# Mutations in a minibinder against a PilZ domain-containing protein

The target is a PilZ domain-containing protein from Acidobacteriota.

Target sequence: MEERRQTERVKVALDARWEGVLAQCSGTVVDLSITGCFILTPDQVQPKELIRIEIALPSSGQLYLWGEVVYQVSEMGFALRFTGMEDTEQAMLELLMNYLHEAESELQTCA

Starting binder sequence: SRVRREYDEHMRSGGTPKEFFAKVTDERMAGEDPDVVRNVKESAVELLSEAQVMRFLRAMMEN

Predicted starting complex, target first:
Amino acid sequence: MEERRQTERVKVALDARWEGVLAQCSGTVVDLSITGCFILTPDQVQPKELIRIEIALPSSGQLYLWGEVVYQVSEMGFALRFTGMEDTEQAMLELLMNYLHEAESELQTCA
Amino acid sequence: SRVRREYDEHMRSGGTPKEFFAKVTDERMAGEDPDVVRNVKESAVELLSEAQVMRFLRAMMEN
């Protein structure tokens, strides 16, 4: 039960700002799990690059996480694996994921 | 600037920004993991706002 929730990915559309080696850029998180996300942005990143990401919460406020670039889809976006999470960041992300799972289940998502 | 020209032609033909985003997704993500491509396209249809789509497209058009 808990194991499946920790690895399950949810479709989202959360505004985000991210900072890589050179500069901070904007994007939209479109795929989120407890372990990572995919960020829609045409800006370039490098494999293994360390990223600081600020994700806008649905209610208000922000969630700040560190991540490492896993792969990039040229001019479309990149995948992050979250790293170095403190207990409070983990708890906030788990609460967000629970909220998002409830919102998704209220929408018809079957094909 | 090539993307900008293509976007302008798309809009002149009566298309929408989300339709153009889907076209760009198909072109740029050809050969990528089909599950990732599907999630991006479904998010665009189901969840992304026009403003979010336009911010992405403006950035891609380069500015």

All structures and binding outcomes described here are computed predictions, and none has been measured experimentally.

## Helix 2 and the end of helix 3

The first design carries F21→L in helix 2 of the binder, where the phenylalanine rests against target L40 and M76. Predicted affinity rises over that of the starting sequence, and this design becomes the reference, the best so far and the basis for further mutations. The leucine only grazes the same residues. Elsewhere, binder M29, E32 and V36 gain contacts with target F38, Y71 and D31, respectively, while binder S43 and Q52 each lose a hydrogen bond to the target backbone. A smaller side chain may let the binder settle differently on the surface.

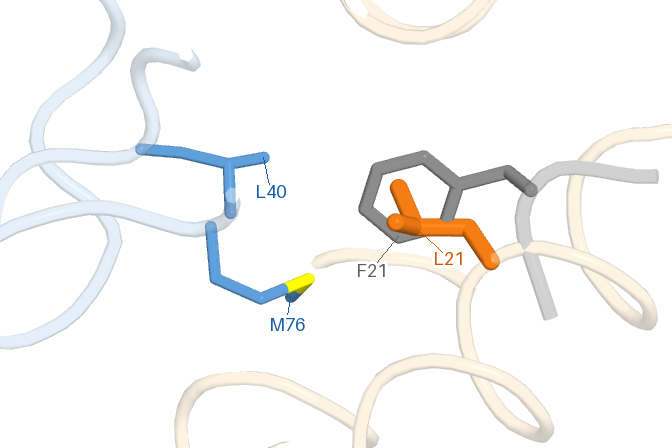
F21→L beside target L40 and M76, with the old side chain in gray, the new one in orange and target residues in blue. Dashes in these pictures mark polar contacts in a single prediction; the text follows the consensus of the predictions, so the two can differ.

One turn along the helix, T25→V replaces a threonine that touches target M76. Predicted binding is essentially unchanged, and the reference stays. Valine touches the same methionine, and since the two side chains have similar shapes, the threonine hydroxyl probably contributes little.

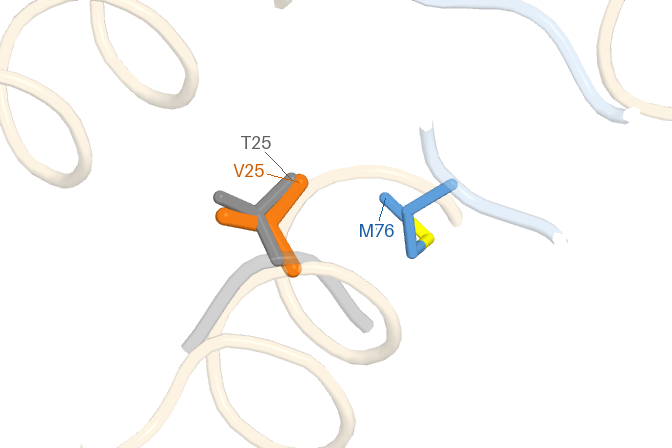
T25→V next to target M76.

The next design pairs M29→V with L47→H. Binder M29 lies against target F38 and V73, and L47, at the end of helix 3, against target K11 and V12. Predicted affinity falls, so neither mutation is kept. The valine no longer reaches F38 and scarcely meets V73, while the histidine retains only K11. Both sites give up nonpolar contact, and either could account for the decline.

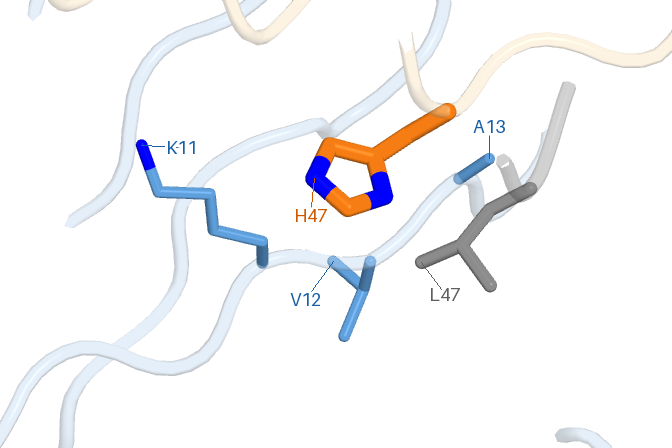
L47→H with target K11, V12 and A13.

R28→E and L47→F alter an arginine that forms a salt bridge with target E75 and leans on M76, along with the leucine beside target K11 and V12. Predicted binding is greatly reduced, and the pair is discarded. The glutamate still meets M76 but cannot pair with E75, and the phenylalanine misses V12. Reversing the charge near an acidic target residue is a plausible cause, although a poorly fitting ring may share the responsibility.

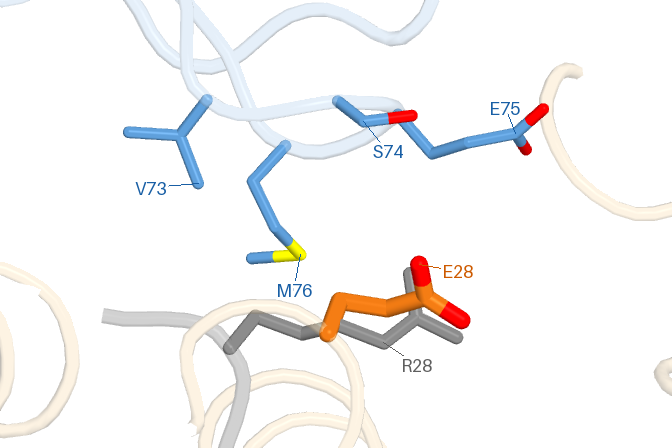
R28→E alongside target V73, S74, E75 and M76.

## Helix 3, its flanking loops and helix 4

In the reference, binder S43 touches target V30 and hydrogen bonds to the backbone of V12, while binder F56 in helix 4 covers target L40, T41, P42 and M76. With S43→L and F56→L, predicted affinity falls sharply, and the reference is retained. L43 lacks the hydrogen bond and spreads across target K11, V30 and D31, whereas L56 reaches only T41 and P42. Crowding at the first site or thinner packing at the second could explain the result.

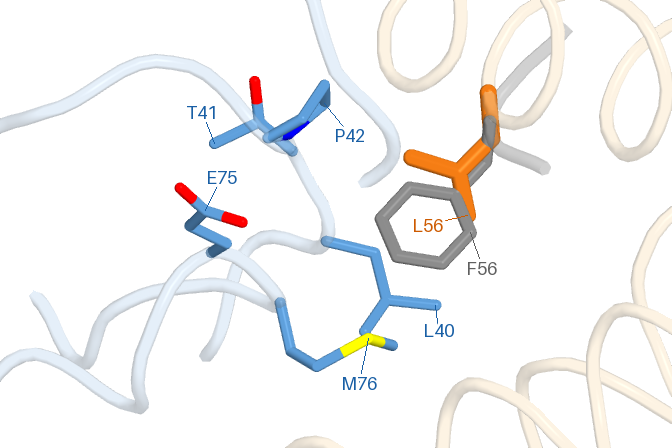
F56→L among target L40, T41, P42, E75 and M76.

E32→Y and D35→F place aromatic rings around the start of helix 3. The loop glutamate contacts target Y71 and V73, and the aspartate only brushes target R9 and D31. Predicted binding is reduced, and both mutations are dropped. The tyrosine keeps the glutamate's partners, and the phenylalanine makes only marginal contact with D31. The design seems to exchange well-solvated charges for rings that find little new surface to cover.

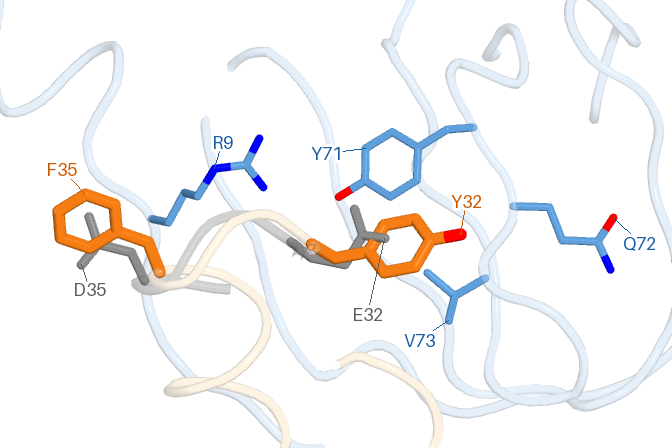
E32→Y and D35→F near target R9, Y71, Q72 and V73.

E42→Q and E46→R change the helix 3 glutamates that form salt bridges with target K11. Predicted affinity falls, leaving the reference in place. The glutamine still lies against K11 and hydrogen bonds to it, but the arginine finds no stable partner. Loss of negative charge around the lysine is the likely cost, though this design cannot show which position matters more.

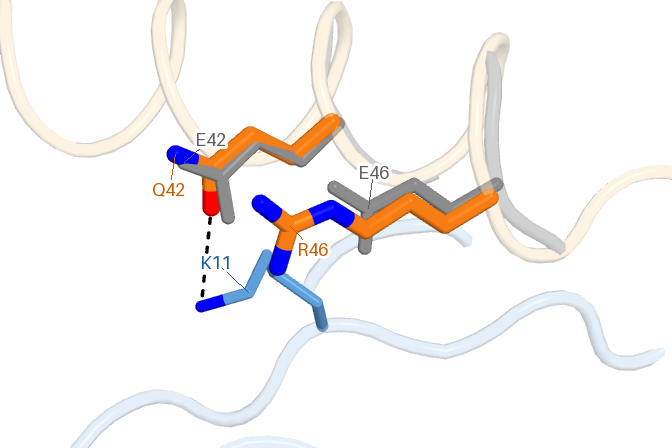
E42→Q and E46→R around target K11.

Another design combines S43→Y, at the serine that meets target V12 and V30, with L48→R, at a loop leucine resting on target A13 and T28. Predicted binding is much reduced, and the design is set aside. The binder can no longer be placed with confidence, so its new contacts cannot be interpreted. On general grounds, a large ring in a serine's space or a charge on a largely nonpolar patch could each disrupt the fit.

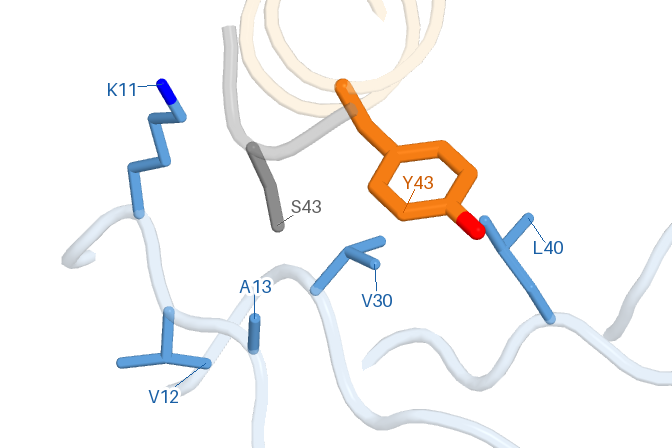
S43→Y with target K11, V12, A13, V30 and L40.

M29→F and L47→D revisit the methionine on target F38 and V73 and the leucine on target K11 and V12. The result is a large fall in predicted affinity, and neither is carried forward. The phenylalanine preserves the methionine's contacts and adds target M76, but the aspartate only skims target K11, V12 and A13. This pattern suggests that a short, charged side chain is a poor substitute for L47, although the mutations are not separated.

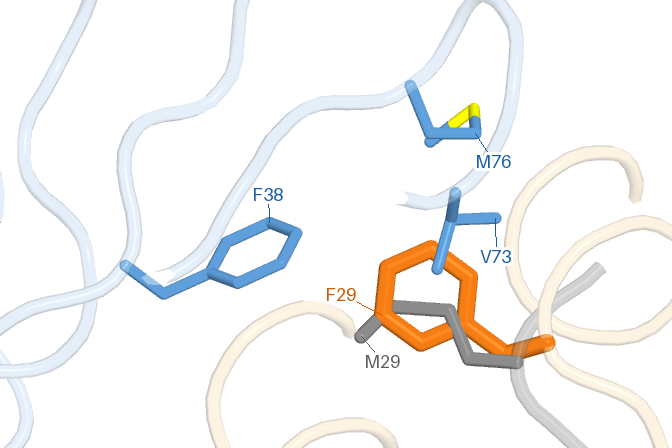
M29→F facing target F38, V73 and M76.

L47→I and L48→P replace adjacent leucines, the first touching target K11 and V12, the second target A13 and T28. Predicted binding is strongly reduced, and the reference stands. Isoleucine keeps both partners, while proline keeps A13 and loses T28. Farther away, binder M29 parts from target F38. Proline may constrain the loop and shift the binder, but the different branching of isoleucine could also contribute.

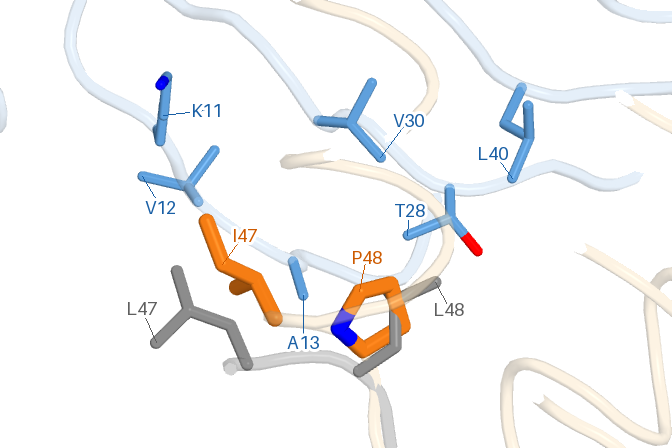
L47→I and L48→P beside target K11, V12, A13 and T28.

E32→R is next combined with F56→L. The glutamate lies on target Y71 and V73, and the phenylalanine on target L40, T41, P42 and M76. Predicted affinity rises, and both mutations enter the reference. The arginine touches only Y71, while the leucine this time keeps all the ring's partners. Binder R28 gains contact with target V73, M29 with target M76, and S43 regains a hydrogen bond to the backbone of target V30. Better overall seating may explain the gain, which cannot be assigned to either mutation. It also suggests that L43 was the main liability when F56→L appeared earlier.

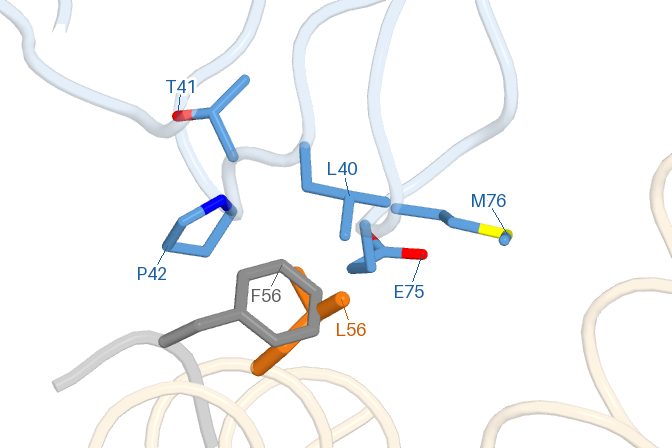
F56→L against target L40, T41, P42, E75 and M76.

D35→E and N39→S both fall in helix 3. The aspartate is at the fringe of target R9 and D31, whereas the asparagine touches target K11 and hydrogen bonds to D31 and the backbone of V10. Predicted binding is reduced relative to the new reference, and the pair is not kept. The glutamate hardly reaches R9, and the serine holds D31 but loses V10 and K11. Serine is probably too short to span this site.

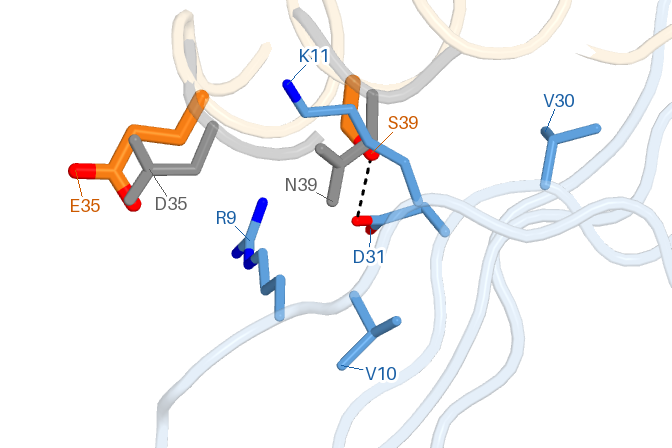
N39→S and D35→E near target R9, V10, K11 and D31.

T25→N and S43→A change the threonine on target M76 and the serine that now hydrogen bonds to the backbones of target V12 and V30. Predicted affinity falls steeply, and the reference is unaltered. The asparagine still touches M76, and the alanine touches V30 without the hydrogen bonds. Binder R28 loses M76, and binder N39 loses its bond to target V10. Either the missing hydroxyl at position 43 or a polar amide beside the methionine might be responsible.

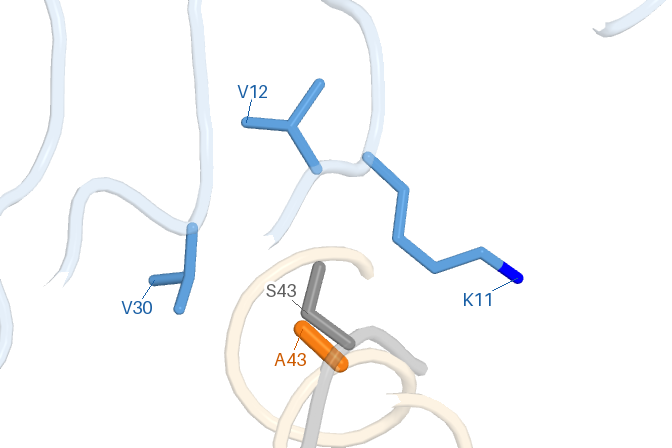
S43→A with target K11, V12 and V30.

S43→A appears again with L56→V, altering the same hydrogen-bonding serine and the leucine on target L40, T41, P42 and M76. Predicted binding is improved, making this design the reference. The alanine rests on V30, and the valine keeps all the leucine's partners except P42. Binder R55 gains hydrogen bonds to target S26 and a salt bridge with target D43, perhaps because smaller side chains let helix 4 approach more closely. The serine's hydrogen bonds appear dispensable here, which points to T25→N as the likelier problem in the preceding design.

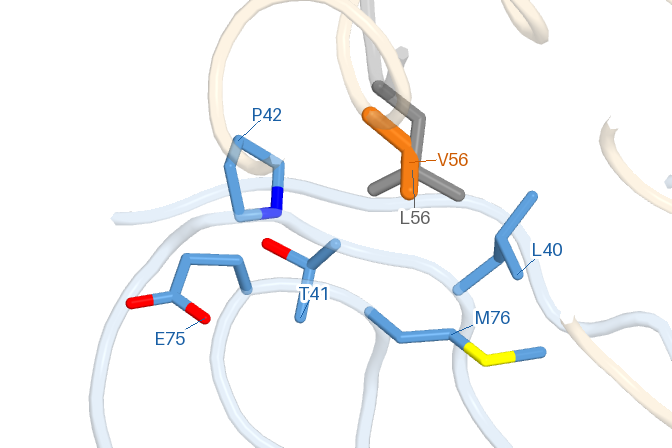
L56→V among target L40, T41, P42, E75 and M76.

## Charged contacts and their surroundings

E46→R, now made alone, replaces a glutamate that forms a salt bridge with target K11. Predicted affinity is about the same, and the reference keeps E46. The salt bridge is gone and the arginine brings a positive charge close to the lysine, so the contacts do not explain this tolerance. The earlier loss with E42→Q and E46→R may therefore reflect position 42, or the removal of both acids together, although the reference has since changed.

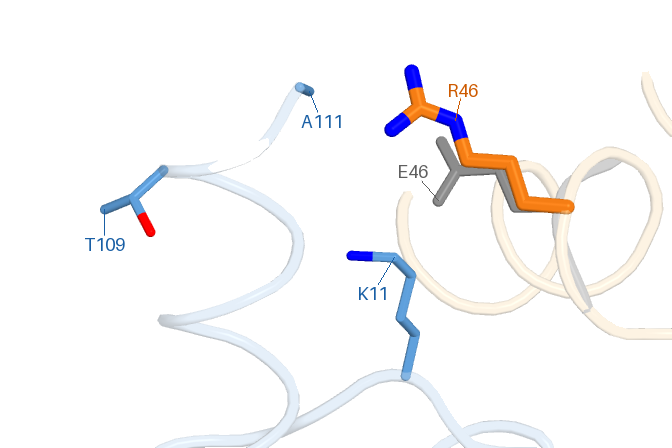
E46→R near target K11, T109 and A111.

V36→L and L47→M exchange nonpolar residues at either end of helix 3. The valine contacts target R9, D31 and F38, and the leucine now contacts target K11, V12 and A13. Predicted binding is effectively unchanged, and neither mutation is adopted. L36 loses R9, which forms a salt bridge with binder D33 instead, and M47 keeps all the leucine's partners. A flexible, nonpolar methionine seems able to fill the leucine's role.

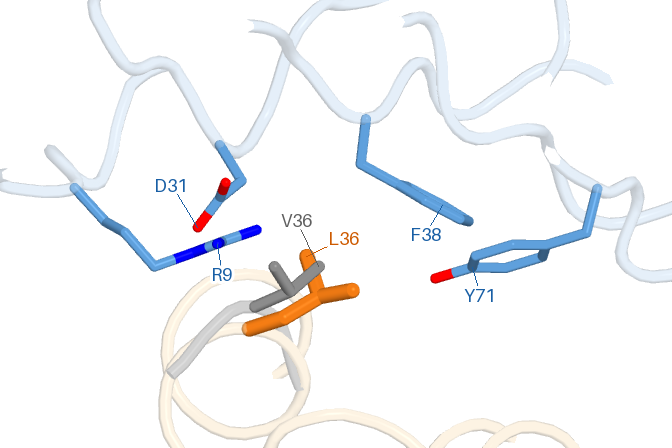
V36→L with target R9, D31, F38 and Y71.

R32→E restores the starting residue at the loop position that leans on target Y71. Predicted affinity holds steady, and arginine remains in the reference. Glutamate touches the same tyrosine, so the sign of the charge appears unimportant. By inference, F56→L probably supplied more of the gain when it accompanied E32→R.

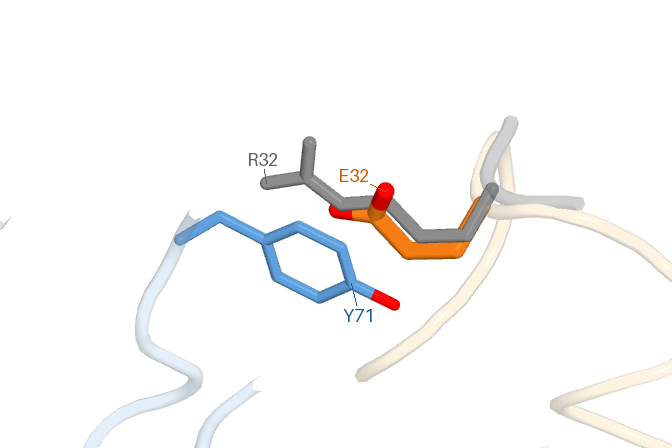
R32→E next to target Y71.

R28→K is paired with N39→D. The arginine touches target V73 and M76, hydrogen bonds to the backbone of S74 and forms a salt bridge with E75; the asparagine touches target K11 and hydrogen bonds to D31. Predicted affinity falls, and both are rejected. Lysine preserves the arginine's contacts apart from the salt bridge, while aspartate loses the hydrogen bond and sets a negative charge beside D31. Binder R55 also loses its bridge to target D43. Poorer electrostatic pairing at either mutated site could underlie the decline.

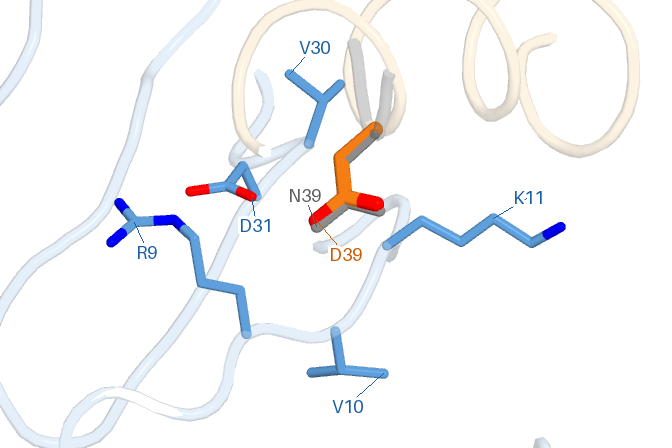
N39→D near target R9, V10, K11, V30 and D31.

P17→A in helix 2 and A51→Q in helix 4 alter residues that have no persistent contact with the target. Predicted binding is much the same, so the reference stays. Neither new side chain engages the target, which probably explains the neutral result, even though binder M60 slips away from target E75.

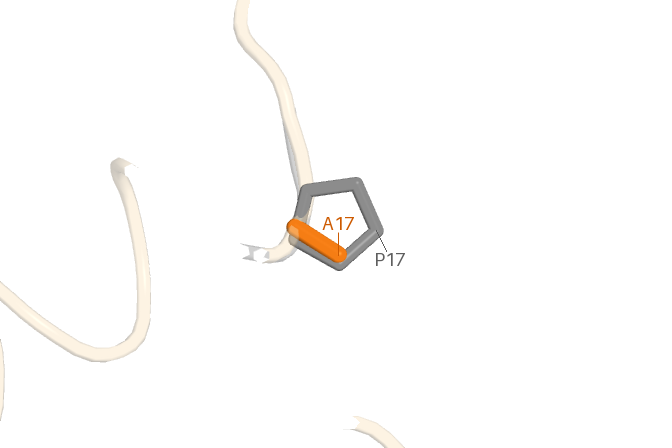
P17→A, with no target residue near enough to be drawn.

## The interface as a whole

The best design carries F21→L, E32→R, S43→A and F56→V, the last reached by way of leucine. Its predicted binding is greatly improved over the start, and its interface is modelled with confidence.

Final binder sequence: SRVRREYDEHMRSGGTPKEFLAKVTDERMAGRDPDVVRNVKEAAVELLSEAQVMRVLRAMMEN

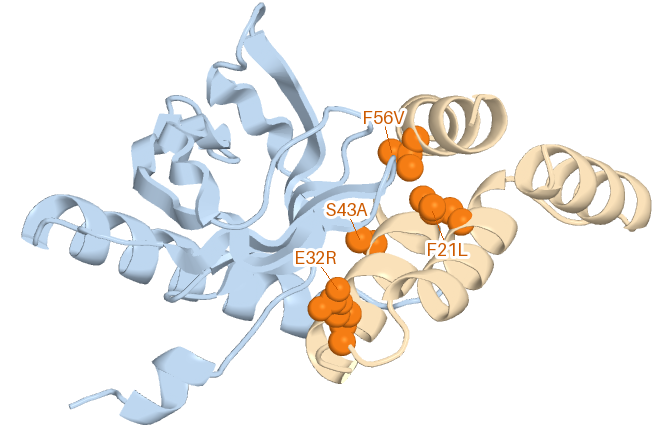
The final complex, with the target in pale blue, the binder in pale orange and side chains that differ from the start as orange spheres.

The predictions favor a binder that covers the target's nonpolar surface with side chains of modest size. Binder M29, V36 and V40 gather around target F38, A43 sits on target V30, and V56 meets target L40 and M76. Leucine is preferred to phenylalanine at binder position 21, and threonine or valine suits position 25. Binder L47 and L48 cover target V12, A13 and T28, with methionine apparently acceptable at 47.

Around this core, the predictions favor complementary polar groups: binder R28 for target E75, a neutral amide at 39 for target D31, an acid at 42 for target K11, and R55 for target S26 and D43. Binder positions 32 and 46 accept either charge.

Designs with lower predicted affinity suggest avoiding bulky residues at binder position 43, polar or aromatic residues at 47, proline or arginine at 48, asparagine at 25, paired aromatics at 32 and 35, and replacement of R28 or N39. Each of these cautions comes from mutations made in pairs, so the cost of any single one remains an inference.